# Reshaping a minibinder against a BrnT-like toxin

The target, a BrnT-like toxin from Loccivirinae (possibly one domain of it): MREKLYHREIGFPAGFRPPRDLVMVSYSDHALNAAKDDRYGDMHLPPRMRLSDFDVIEIGVIGNRVSKILFRGELDDERDLCIVLIPNGRGPWKCKTVWINIRTDAHNTLNVAKYERV

The starting binder, 91 residues long: PPAVPLPIPEDPAELKHARQLARRARTKVLRARGGPPDFGGIGDLLRAERAGDRITFTVAVESEAPPPEGERLIFTADARTDRILEARLER

Computed backbone of the complex, before any changes:
Amino acid sequence: MREKLYHREIGFPAGFRPPRDLVMVSYSDHALNAAKDDRYGDMHLPPRMRLSDFDVIEIGVIGNRVSKILFRGELDDERDLCIVLIPNGRGPWKCKTVWINIRTDAHNTLNVAKYERV
Amino acid sequence: PPAVPLPIPEDPAELKHARQLARRARTKVLRARGGPPDFGGIGDLLRAERAGDRITFTVAVESEAPPPEGERLIFTADARTDRILEARLER
């Protein structure tokens, strides 16, 4: 069953919302290195996130299950963090990837060809 | 100009905005200590006060470590531009 992608500017399936507000996050060594070495500067990746402080930009859905969520939130005066989490119920959610966007940069997720219409 | 207390916002959008300012302010403190910026740890808004074009917020800070006593973030933003002017952490 393939993953269907939705973007906030195109629309999310009815009733979508993150299942919890405060989540623990686990990071692979690759994600930690990406955060340390990002071309827009390093960042400390939090062991927990309050999801309501972030905007949901994209979701992936397989069948009836949310498979991933892209969050974007303000890191400092000029930079946003983008982080993709794999939901894992009450356990730690896995960080699939991270990067920094400059505040004014559009995220390269507006390629409508890859997103489903609701 | 003397500082005047402001009520804590009840509107969800205003709360989100104040917490976004708090996260930026916390990042300034962490950078001043030589650390990288950090997403975590913004809790309840505890106090707000305004002096002219400046609003100073006091915010509870949550951390991964067990809290013995809560840290508080105190920061001042320019009410016209949302620029963070000052920030510090204290107990």

The site pairs an acidic surface, including target Asp53, Asp55, Glu74, Asp76 and Asp77, with a hydrophobic patch around target Pro46, Phe54, Leu75 and Leu81. The binder's first helix meets the acids with Lys16, Arg23, Arg24 and Arg31. The following loop runs past target His44 and sets binder Phe39 on the patch.

Each round makes several substitutions in the parent, the best binder so far. All structures and binding effects here are computed, and only experiments could confirm them.

## Round 1: Gln20 to Phe, Arg24 to Gly, Lys28 to Ile, Phe39 to Tyr

What comes of a less polar helix and a hydroxyl on the loop's ring?

Prediction: The modelled interface deteriorates sharply, and the starting design stays. No reliable pose emerges, so explanations are inferences: glycine cannot keep Arg24's salt bridges to target Glu74 and Asp77, and tyrosine brings a polar group to a greasy patch.

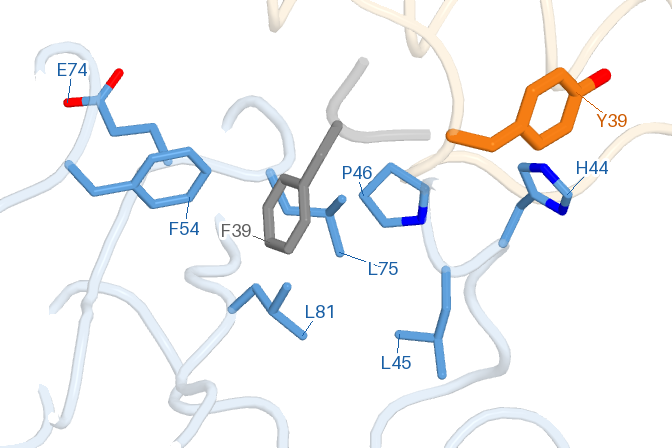
Phe39 to Tyr, overlaid on the parent's pose near target Pro46, Phe54 and Leu81, with the old side chain gray, the new one orange and target residues blue. Throughout, dashed lines are the polar contacts of just the one model drawn; only those that persist from model to model count as bonds in the text.

## Round 2: Pro5 to Thr, Gly35 to Glu, Phe39 to Trp

How does the patch take a larger ring?

Prediction: Binding is predicted to improve, and this variant becomes the parent. Trp39 keeps phenylalanine's contacts with target Pro46, Phe54 and Leu81, leaves Leu75, and reaches Tyr27, Met43, Leu45, Met49, Ile83 and Val98. Binder positions 5 and 35 make no lasting contact before or after, so broader hydrophobic packing is a plausible cause, though it is not tested alone.

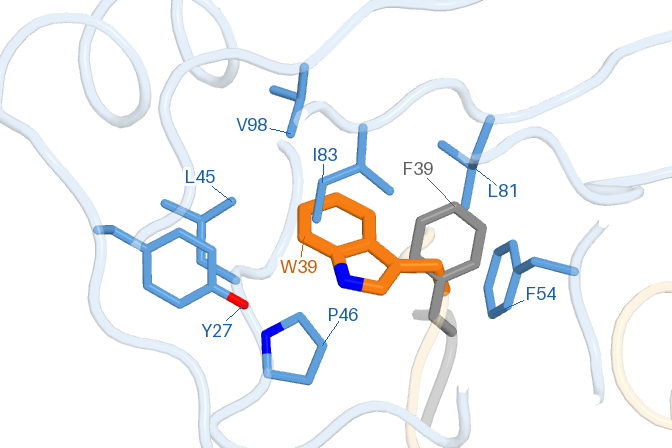
Phe39 to Trp among target Tyr27, Leu45, Phe54, Ile83 and Val98.

## Round 3: Lys16 to Arg, Arg23 to Lys, Pro37 to Phe

What if lysine and arginine trade places while the loop gains a ring?

Prediction: The variant is far inferior by the score and has no dependable pose. Charge is conserved, but the reach toward target Asp55 and Asp53 changes. Losing proline's rigidity may also disturb Pro37's backbone hydrogen bond with target His44.

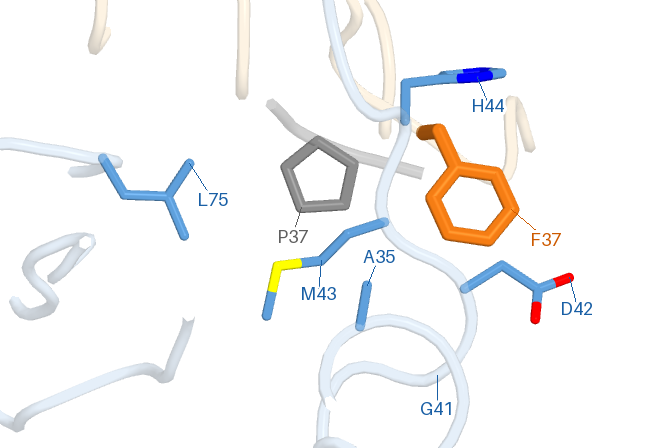
Pro37 to Phe, overlaid on the parent's pose near target Asp42, His44 and Leu75.

## Round 4: Arg31 to Lys, Trp39 to Pro, Arg80 to Asp, Thr81 to Ser

How does a compact proline fare at the patch?

Prediction: This set is computed to be strongly unfavorable, leaving the binder's placement uncertain. Proline probably cannot cover the surface that Trp39 does, and lysine may alter Arg31's salt bridge to target Asp76. Binder positions 80 and 81 have no persistent target contacts to lose.

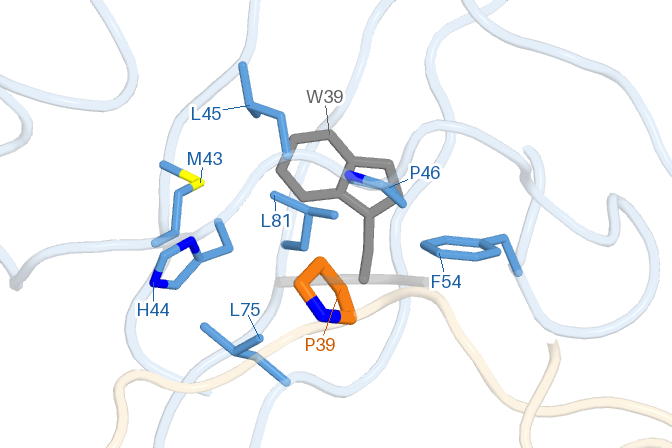
Trp39 to Pro beside target Pro46, Phe54 and Leu81.

## Round 5: Gln20 to Tyr, Thr27 to Ile, Trp39 to Leu, Glu62 to Ser

Do branched hydrophobic side chains suit this site?

Prediction: Binding is expected to be much weaker, with no clear pose. Leucine offers less surface than tryptophan, and isoleucine lacks the hydroxyl with which Thr27 hydrogen-bonds to the backbone of target Leu75. Either could matter, as could added bulk beside target Glu74.

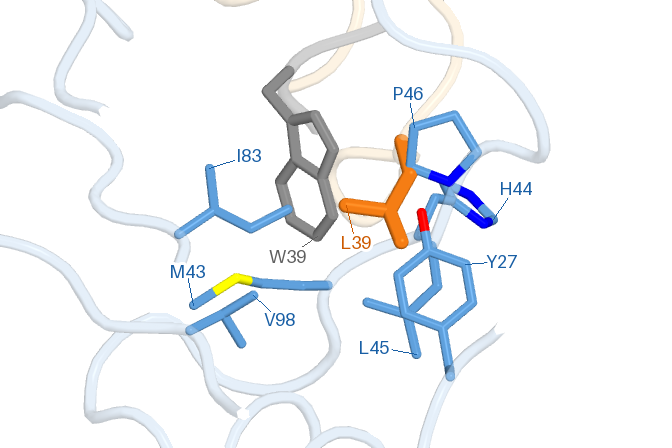
Trp39 to Leu, overlaid on the parent's pose near target Tyr27, Leu45 and Val98.

## Round 6: Thr27 to Phe, Pro37 to Asp, Asp38 to Gly

What happens when the residues around target Leu75 and His44 change?

Prediction: The modelled interface deteriorates greatly, and the new contacts cannot be assigned. Phenylalanine cannot supply Thr27's hydrogen bond. The loop also gives up Pro37 and Asp38, which rest against target Leu75, His44 and Pro46, and probably becomes floppier.

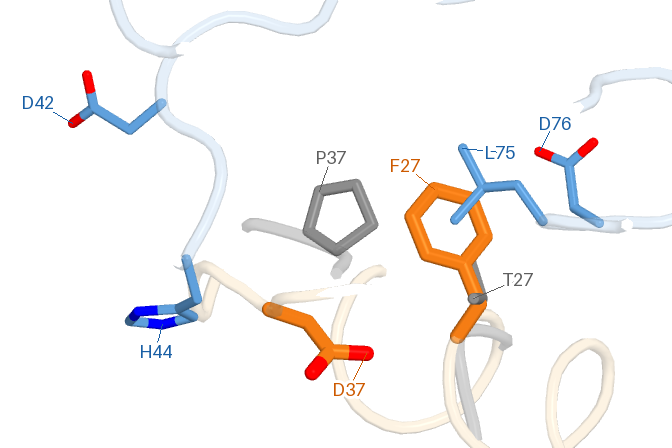
Pro37 to Asp and Thr27 to Phe, overlaid on the parent's pose near target His44, Leu75 and Asp76.

## Round 7: Lys16 to Ser, Arg24 to Tyr, Pro36 to Thr, Gly40 to Ile

How do hydroxyl groups compare with positive charges on the helix?

Prediction: These substitutions are predicted to impair binding severely, and no trustworthy pose remains. Neutral side chains cannot form the parent's salt bridges to target Asp55, Glu74 and Asp77. Replacing proline and glycine may also reshape the loop around Trp39.

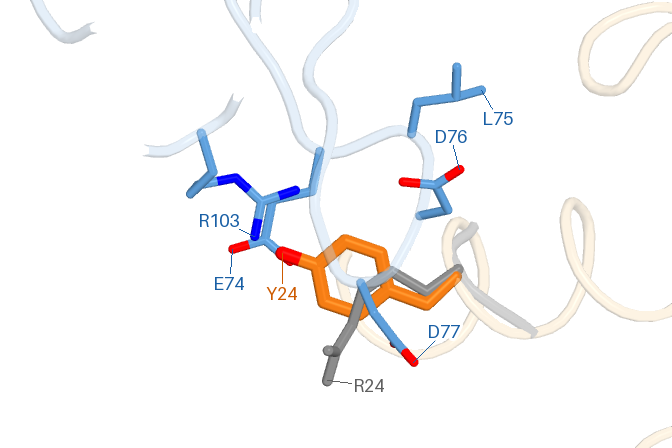
Arg24 to Tyr, overlaid on the parent's pose near target Glu74, Asp76 and Asp77.

## Round 8: Arg26 to Asn, Trp39 to Phe, Glu64 to Ser, Gly70 to Arg

What does phenylalanine do at position 39 in new company?

Prediction: By the score, the variant is far inferior, although it still docks. Phe39 covers much of the patch and picks up target Leu75, but loses Tyr27 and Ile83. Binder position 64 moves from target Pro47 to His44, while positions 26 and 70 stay out of contact. The smaller ring may contribute to the loss.

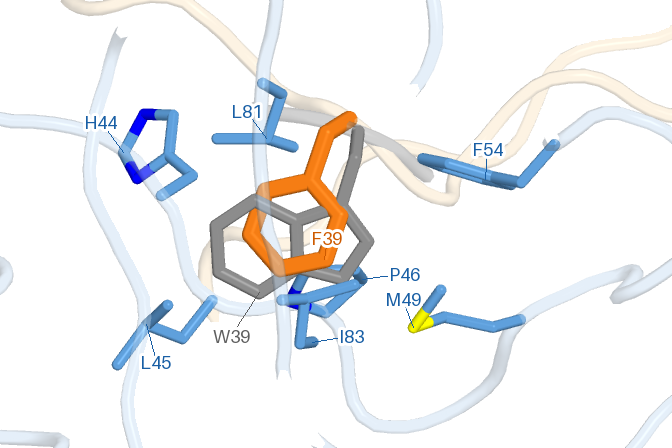
Trp39 to Phe among target Leu45, Met49, Phe54 and Ile83.

## Round 9: Arg19 to Ile, Arg24 to Asn, Trp39 to Arg, Ile42 to Met

What if positive charge moves from helix to loop?

Prediction: The computed effect is highly unfavorable, with no settled pose. Burying arginine in the hydrophobic patch would be costly, and the helix gives up the arginines that pair with target Asp53, Glu74 and Asp77.

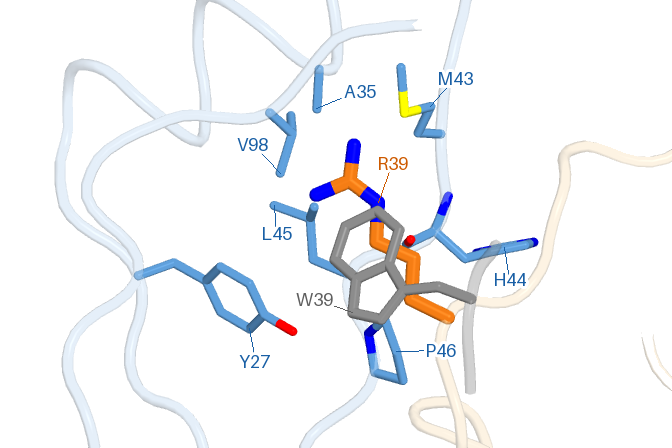
Trp39 to Arg, overlaid on the parent's pose near target Tyr27, Met43 and Leu45.

## Round 10: Lys16 to Leu, Thr27 to Val, Asp38 to Asn

How do similar sizes with different chemistry behave?

Prediction: The variant is predicted to bind far more weakly and cannot be placed reliably. Valine mimics threonine's shape but cannot hydrogen-bond to target Leu75, and leucine cannot pair with target Asp55. This suggests that the polar groups matter as well as the shapes.

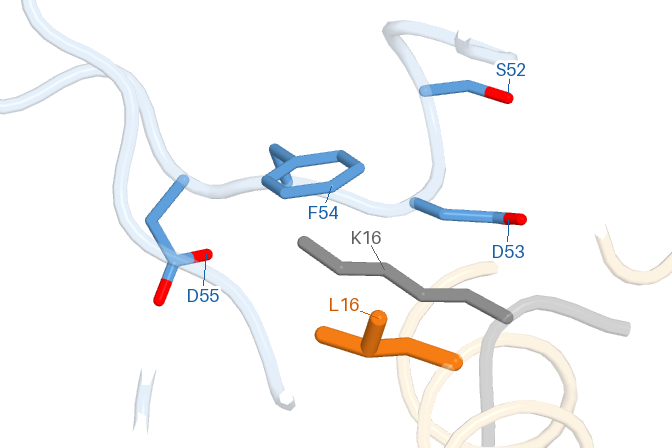
Lys16 to Leu beside target Asp53, Phe54 and Asp55.

## Round 11: Pro36 to Ile, Ile42 to Asn, Glu64 to Ile

What follows from changing only loop residues?

Prediction: The modelled interface deteriorates badly, and the pose is unresolved. In the parent, Pro36 lies against target Asp42 and Met43, binder Glu64 meets target Pro47, and binder Ile42 has no regular partner. These contacts do not readily explain so large a loss.

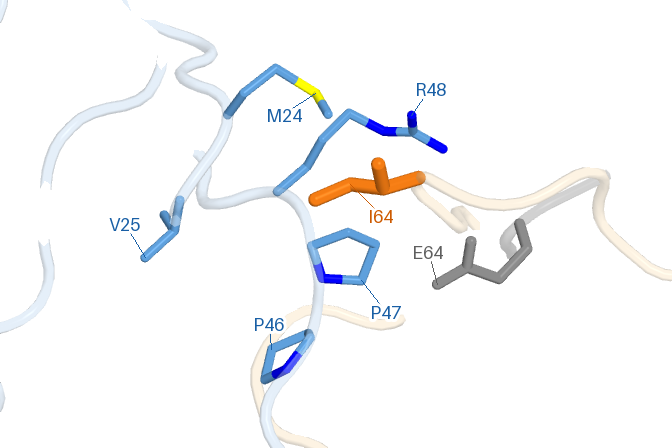
Glu64 to Ile, overlaid on the parent's pose near target Pro46, Pro47 and Arg48.

## Round 12: Lys16 to Pro, Arg23 to Asn, Gly40 to Arg, Glu64 to Asp

How does the helix respond to proline and asparagine?

Prediction: Binding is predicted to be heavily impaired, with no convincing pose. Both replaced helix residues touch target Phe54 and pair with neighboring acids. Proline also lacks the backbone NH that a helix uses for hydrogen bonding, so it may distort this stretch.

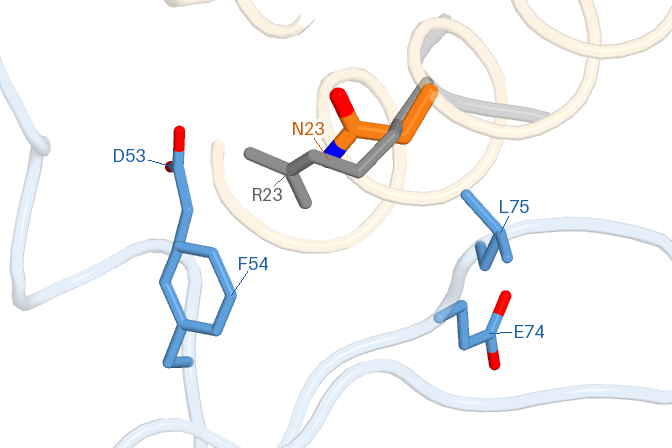
Arg23 to Asn, overlaid on the parent's pose near target Asp53 and Phe54.

## Round 13: Gln20 to Lys, Arg24 to Met, Pro36 to Gln, Pro37 to Glu

What if the charge shifts one helical turn and the loop's prolines become polar residues?

Prediction: The result is far inferior by the score, and its docking is uncertain. Lys20 might reach target Glu74, but methionine cannot preserve Arg24's salt bridge to target Asp77. Without its prolines, the loop may be less ready to lie along target His44.

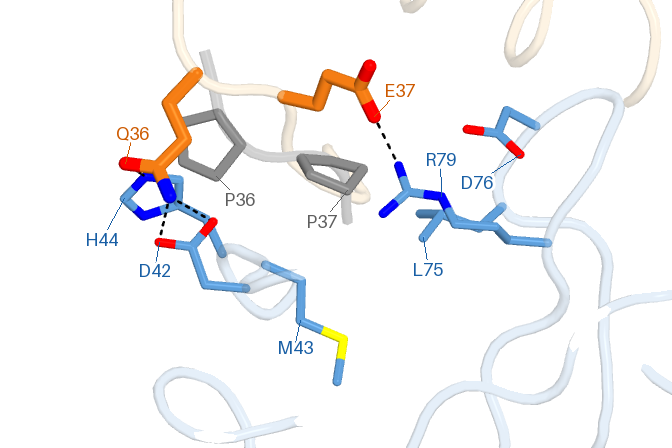
Pro37 to Glu and Pro36 to Gln beside target Asp42, Met43 and His44.

## Round 14: Arg23 to Glu, Arg24 to Tyr, Ile42 to Asp

How does the site receive a more negative binder?

Prediction: The change is computed to be very unfavorable and yields no credible pose. The salt bridges of both arginines are removed, and Glu23 would face target Asp53, where repulsion is likely.

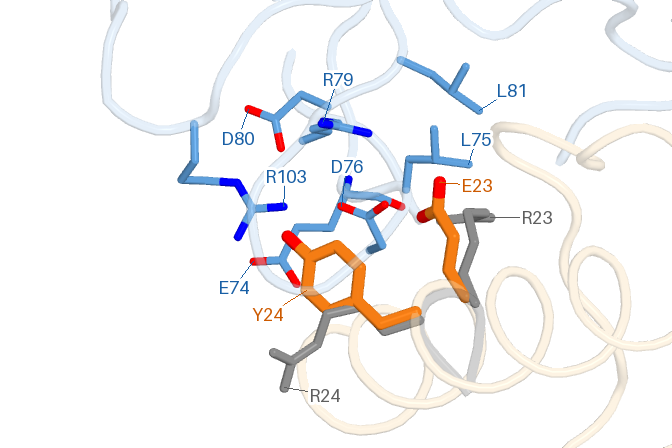
Arg24 to Tyr and Arg23 to Glu, overlaid on the parent's pose near target Glu74, Leu75 and Asp76.

## Round 15: Arg24 to Leu, Ile42 to Val, Asp44 to Ser

What does leucine do among the target's acids?

Prediction: The variant is predicted to bind more weakly. Leu24 still touches target Asp76, but the salt bridges to Glu74 and Asp77 disappear. Binder Arg19 and Gln20 lose packing, while Arg23 and Trp39 gain contact with target Glu74. Since binder positions 42 and 44 remain unengaged, the missing charge is the likeliest cause.

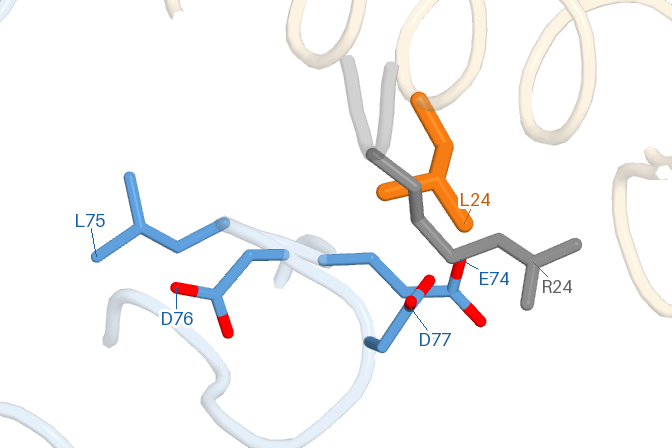
Arg24 to Leu beside target Glu74, Asp76 and Asp77.

## Round 16: Val4 to Leu, Thr27 to Ala, Arg31 to Lys

What is the effect of chemically modest substitutions?

Prediction: The modelled interface deteriorates steeply, leaving no well-defined pose. Alanine suits a helix but cannot make Thr27's hydrogen bond, and lysine may meet target Asp76 less well than arginine. Binder Val4 has no stable target contact in the parent.

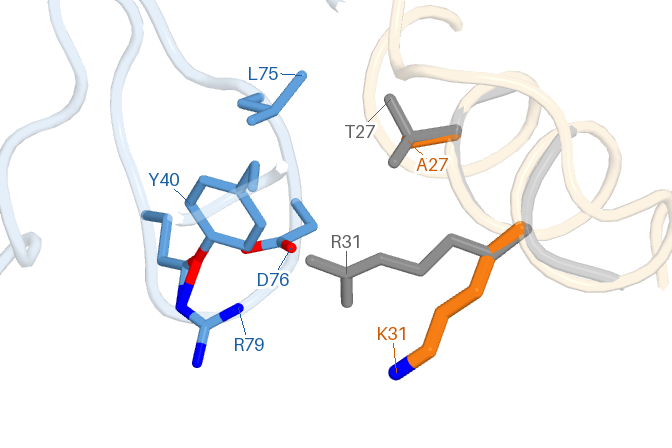
Thr27 to Ala and Arg31 to Lys, overlaid on the parent's pose near target Leu75, Asp76 and Arg79.

## Round 17: Arg23 to Leu, Lys28 to Glu, Gly43 to Gln, Asp44 to Phe

How does a hydrophobic position 23 fare alongside a charge reversal?

Prediction: Much weaker binding is expected, and the pose is in doubt. Leucine might pack against target Phe54 but cannot pair with Asp53. Binder Lys28 only grazes target Asp77, yet a glutamate there could be repelled.

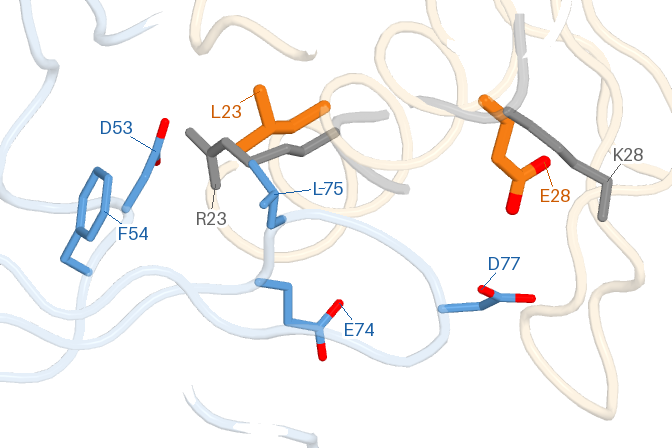
Arg23 to Leu and Lys28 to Glu beside target Asp53, Phe54 and Asp77.

## Round 18: Arg19 to Asn, Pro36 to Ser, Asp38 to Pro, Gly40 to Pro

What happens when prolines flank the tryptophan?

Prediction: This combination is predicted to impair binding greatly, with no secure placement. Prolines restrict the backbone and may turn Trp39 away from the patch. Asn19 also cannot keep arginine's salt bridge to target Asp53.

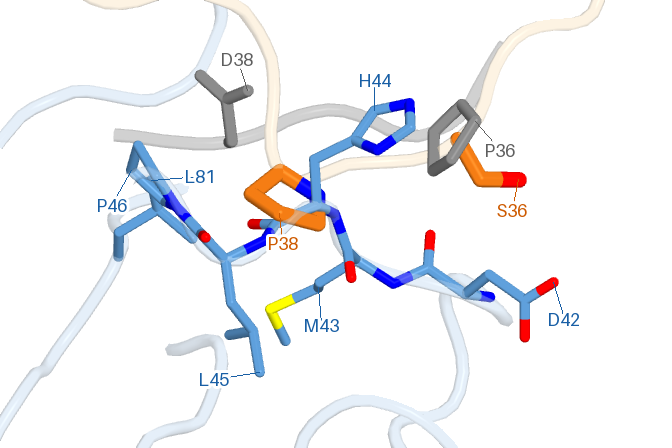
Asp38 to Pro and Pro36 to Ser, overlaid on the parent's pose near target Met43, His44 and Pro46.

## Round 19: Gln20 to Asn, Arg23 to Met, Arg26 to Asn, Glu64 to Ser

How do a shorter amide and a flexible hydrophobic side chain suit the helix?

Prediction: The modelled interface improves greatly, making this the new parent. Asn20 adds a hydrogen bond to target Glu74, where glutamine only packs. Met23 gives up arginine's salt bridge but lies against target Asp53 and Phe54, perhaps helped by its long, unbranched shape.

The pose shifts too: binder Arg31 switches from target Asp76 to Asp42, and binder Lys16 and Glu35 gain hydrogen bonds to target Asp53 and His44, respectively. Binder Asn26 stays out of contact, and Ser64 leaves target Pro47 to brush Arg48. Both substitutions also appear in round 8, which hints that positions 20 and 23 matter more, although neither is isolated.

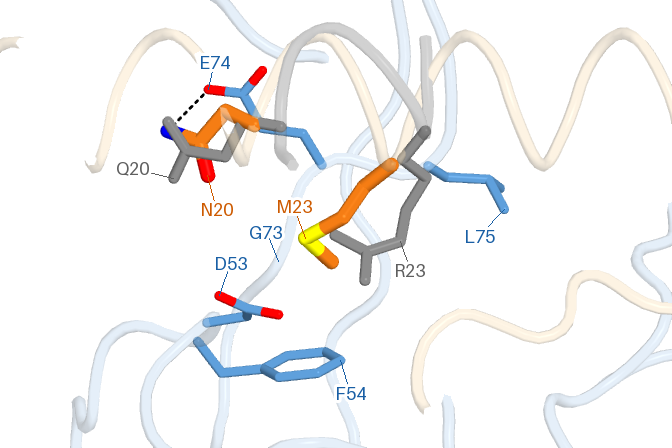
Arg23 to Met and Gln20 to Asn beside target Asp53, Phe54 and Glu74.

## The final design

The best design overall comes from round 19: PPAVTLPIPEDPAELKHARNLAMRANTKVLRARGEPPDWGGIGDLLRAERAGDRITFTVAVESSAPPPEGERLIFTADARTDRILEARLER

It carries Pro5 to Thr, Gly35 to Glu and Phe39 to Trp from round 2, plus Gln20 to Asn, Arg23 to Met, Arg26 to Asn and Glu64 to Ser. It is far superior to the start by the score, and its interface is confidently predicted.

In this pose, Trp39 rests on target Pro46, Phe54, Leu75 and Leu81. Binder Asp38 forms a salt bridge with target Arg48, and the backbone of binder Gly40 hydrogen-bonds to target Arg48 and Arg50. Binder Arg83 pairs with target Asp77 and Glu78.

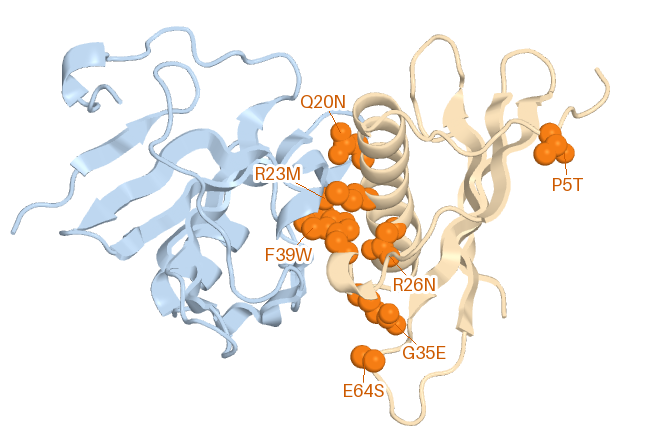
The final complex, with the target pale blue, the binder pale orange and side chains that differ from the start as orange spheres.

## What this target wants

The predictions favor a large aromatic side chain, tryptophan, at binder position 39, on a loop that keeps Pro36, Pro37, Asp38 and Gly40. Along the helix, they favor positive residues at 16, 19, 24 and 31 facing the target's acids, with the clearest evidence for Arg24. They also favor threonine at 27 for its hydrogen bond to the backbone of target Leu75, and the pairing of a short amide at 20 with methionine at 23.

They disfavor smaller or more polar residues at binder position 39, acids facing the acidic surface, proline or glycine in the helix, and rearranging the loop's prolines. Hydrophobicity at 23 is no guarantee, since the leucine variant fares poorly. Because every round changes several residues, these preferences are firmer for the combinations than for any single substitution.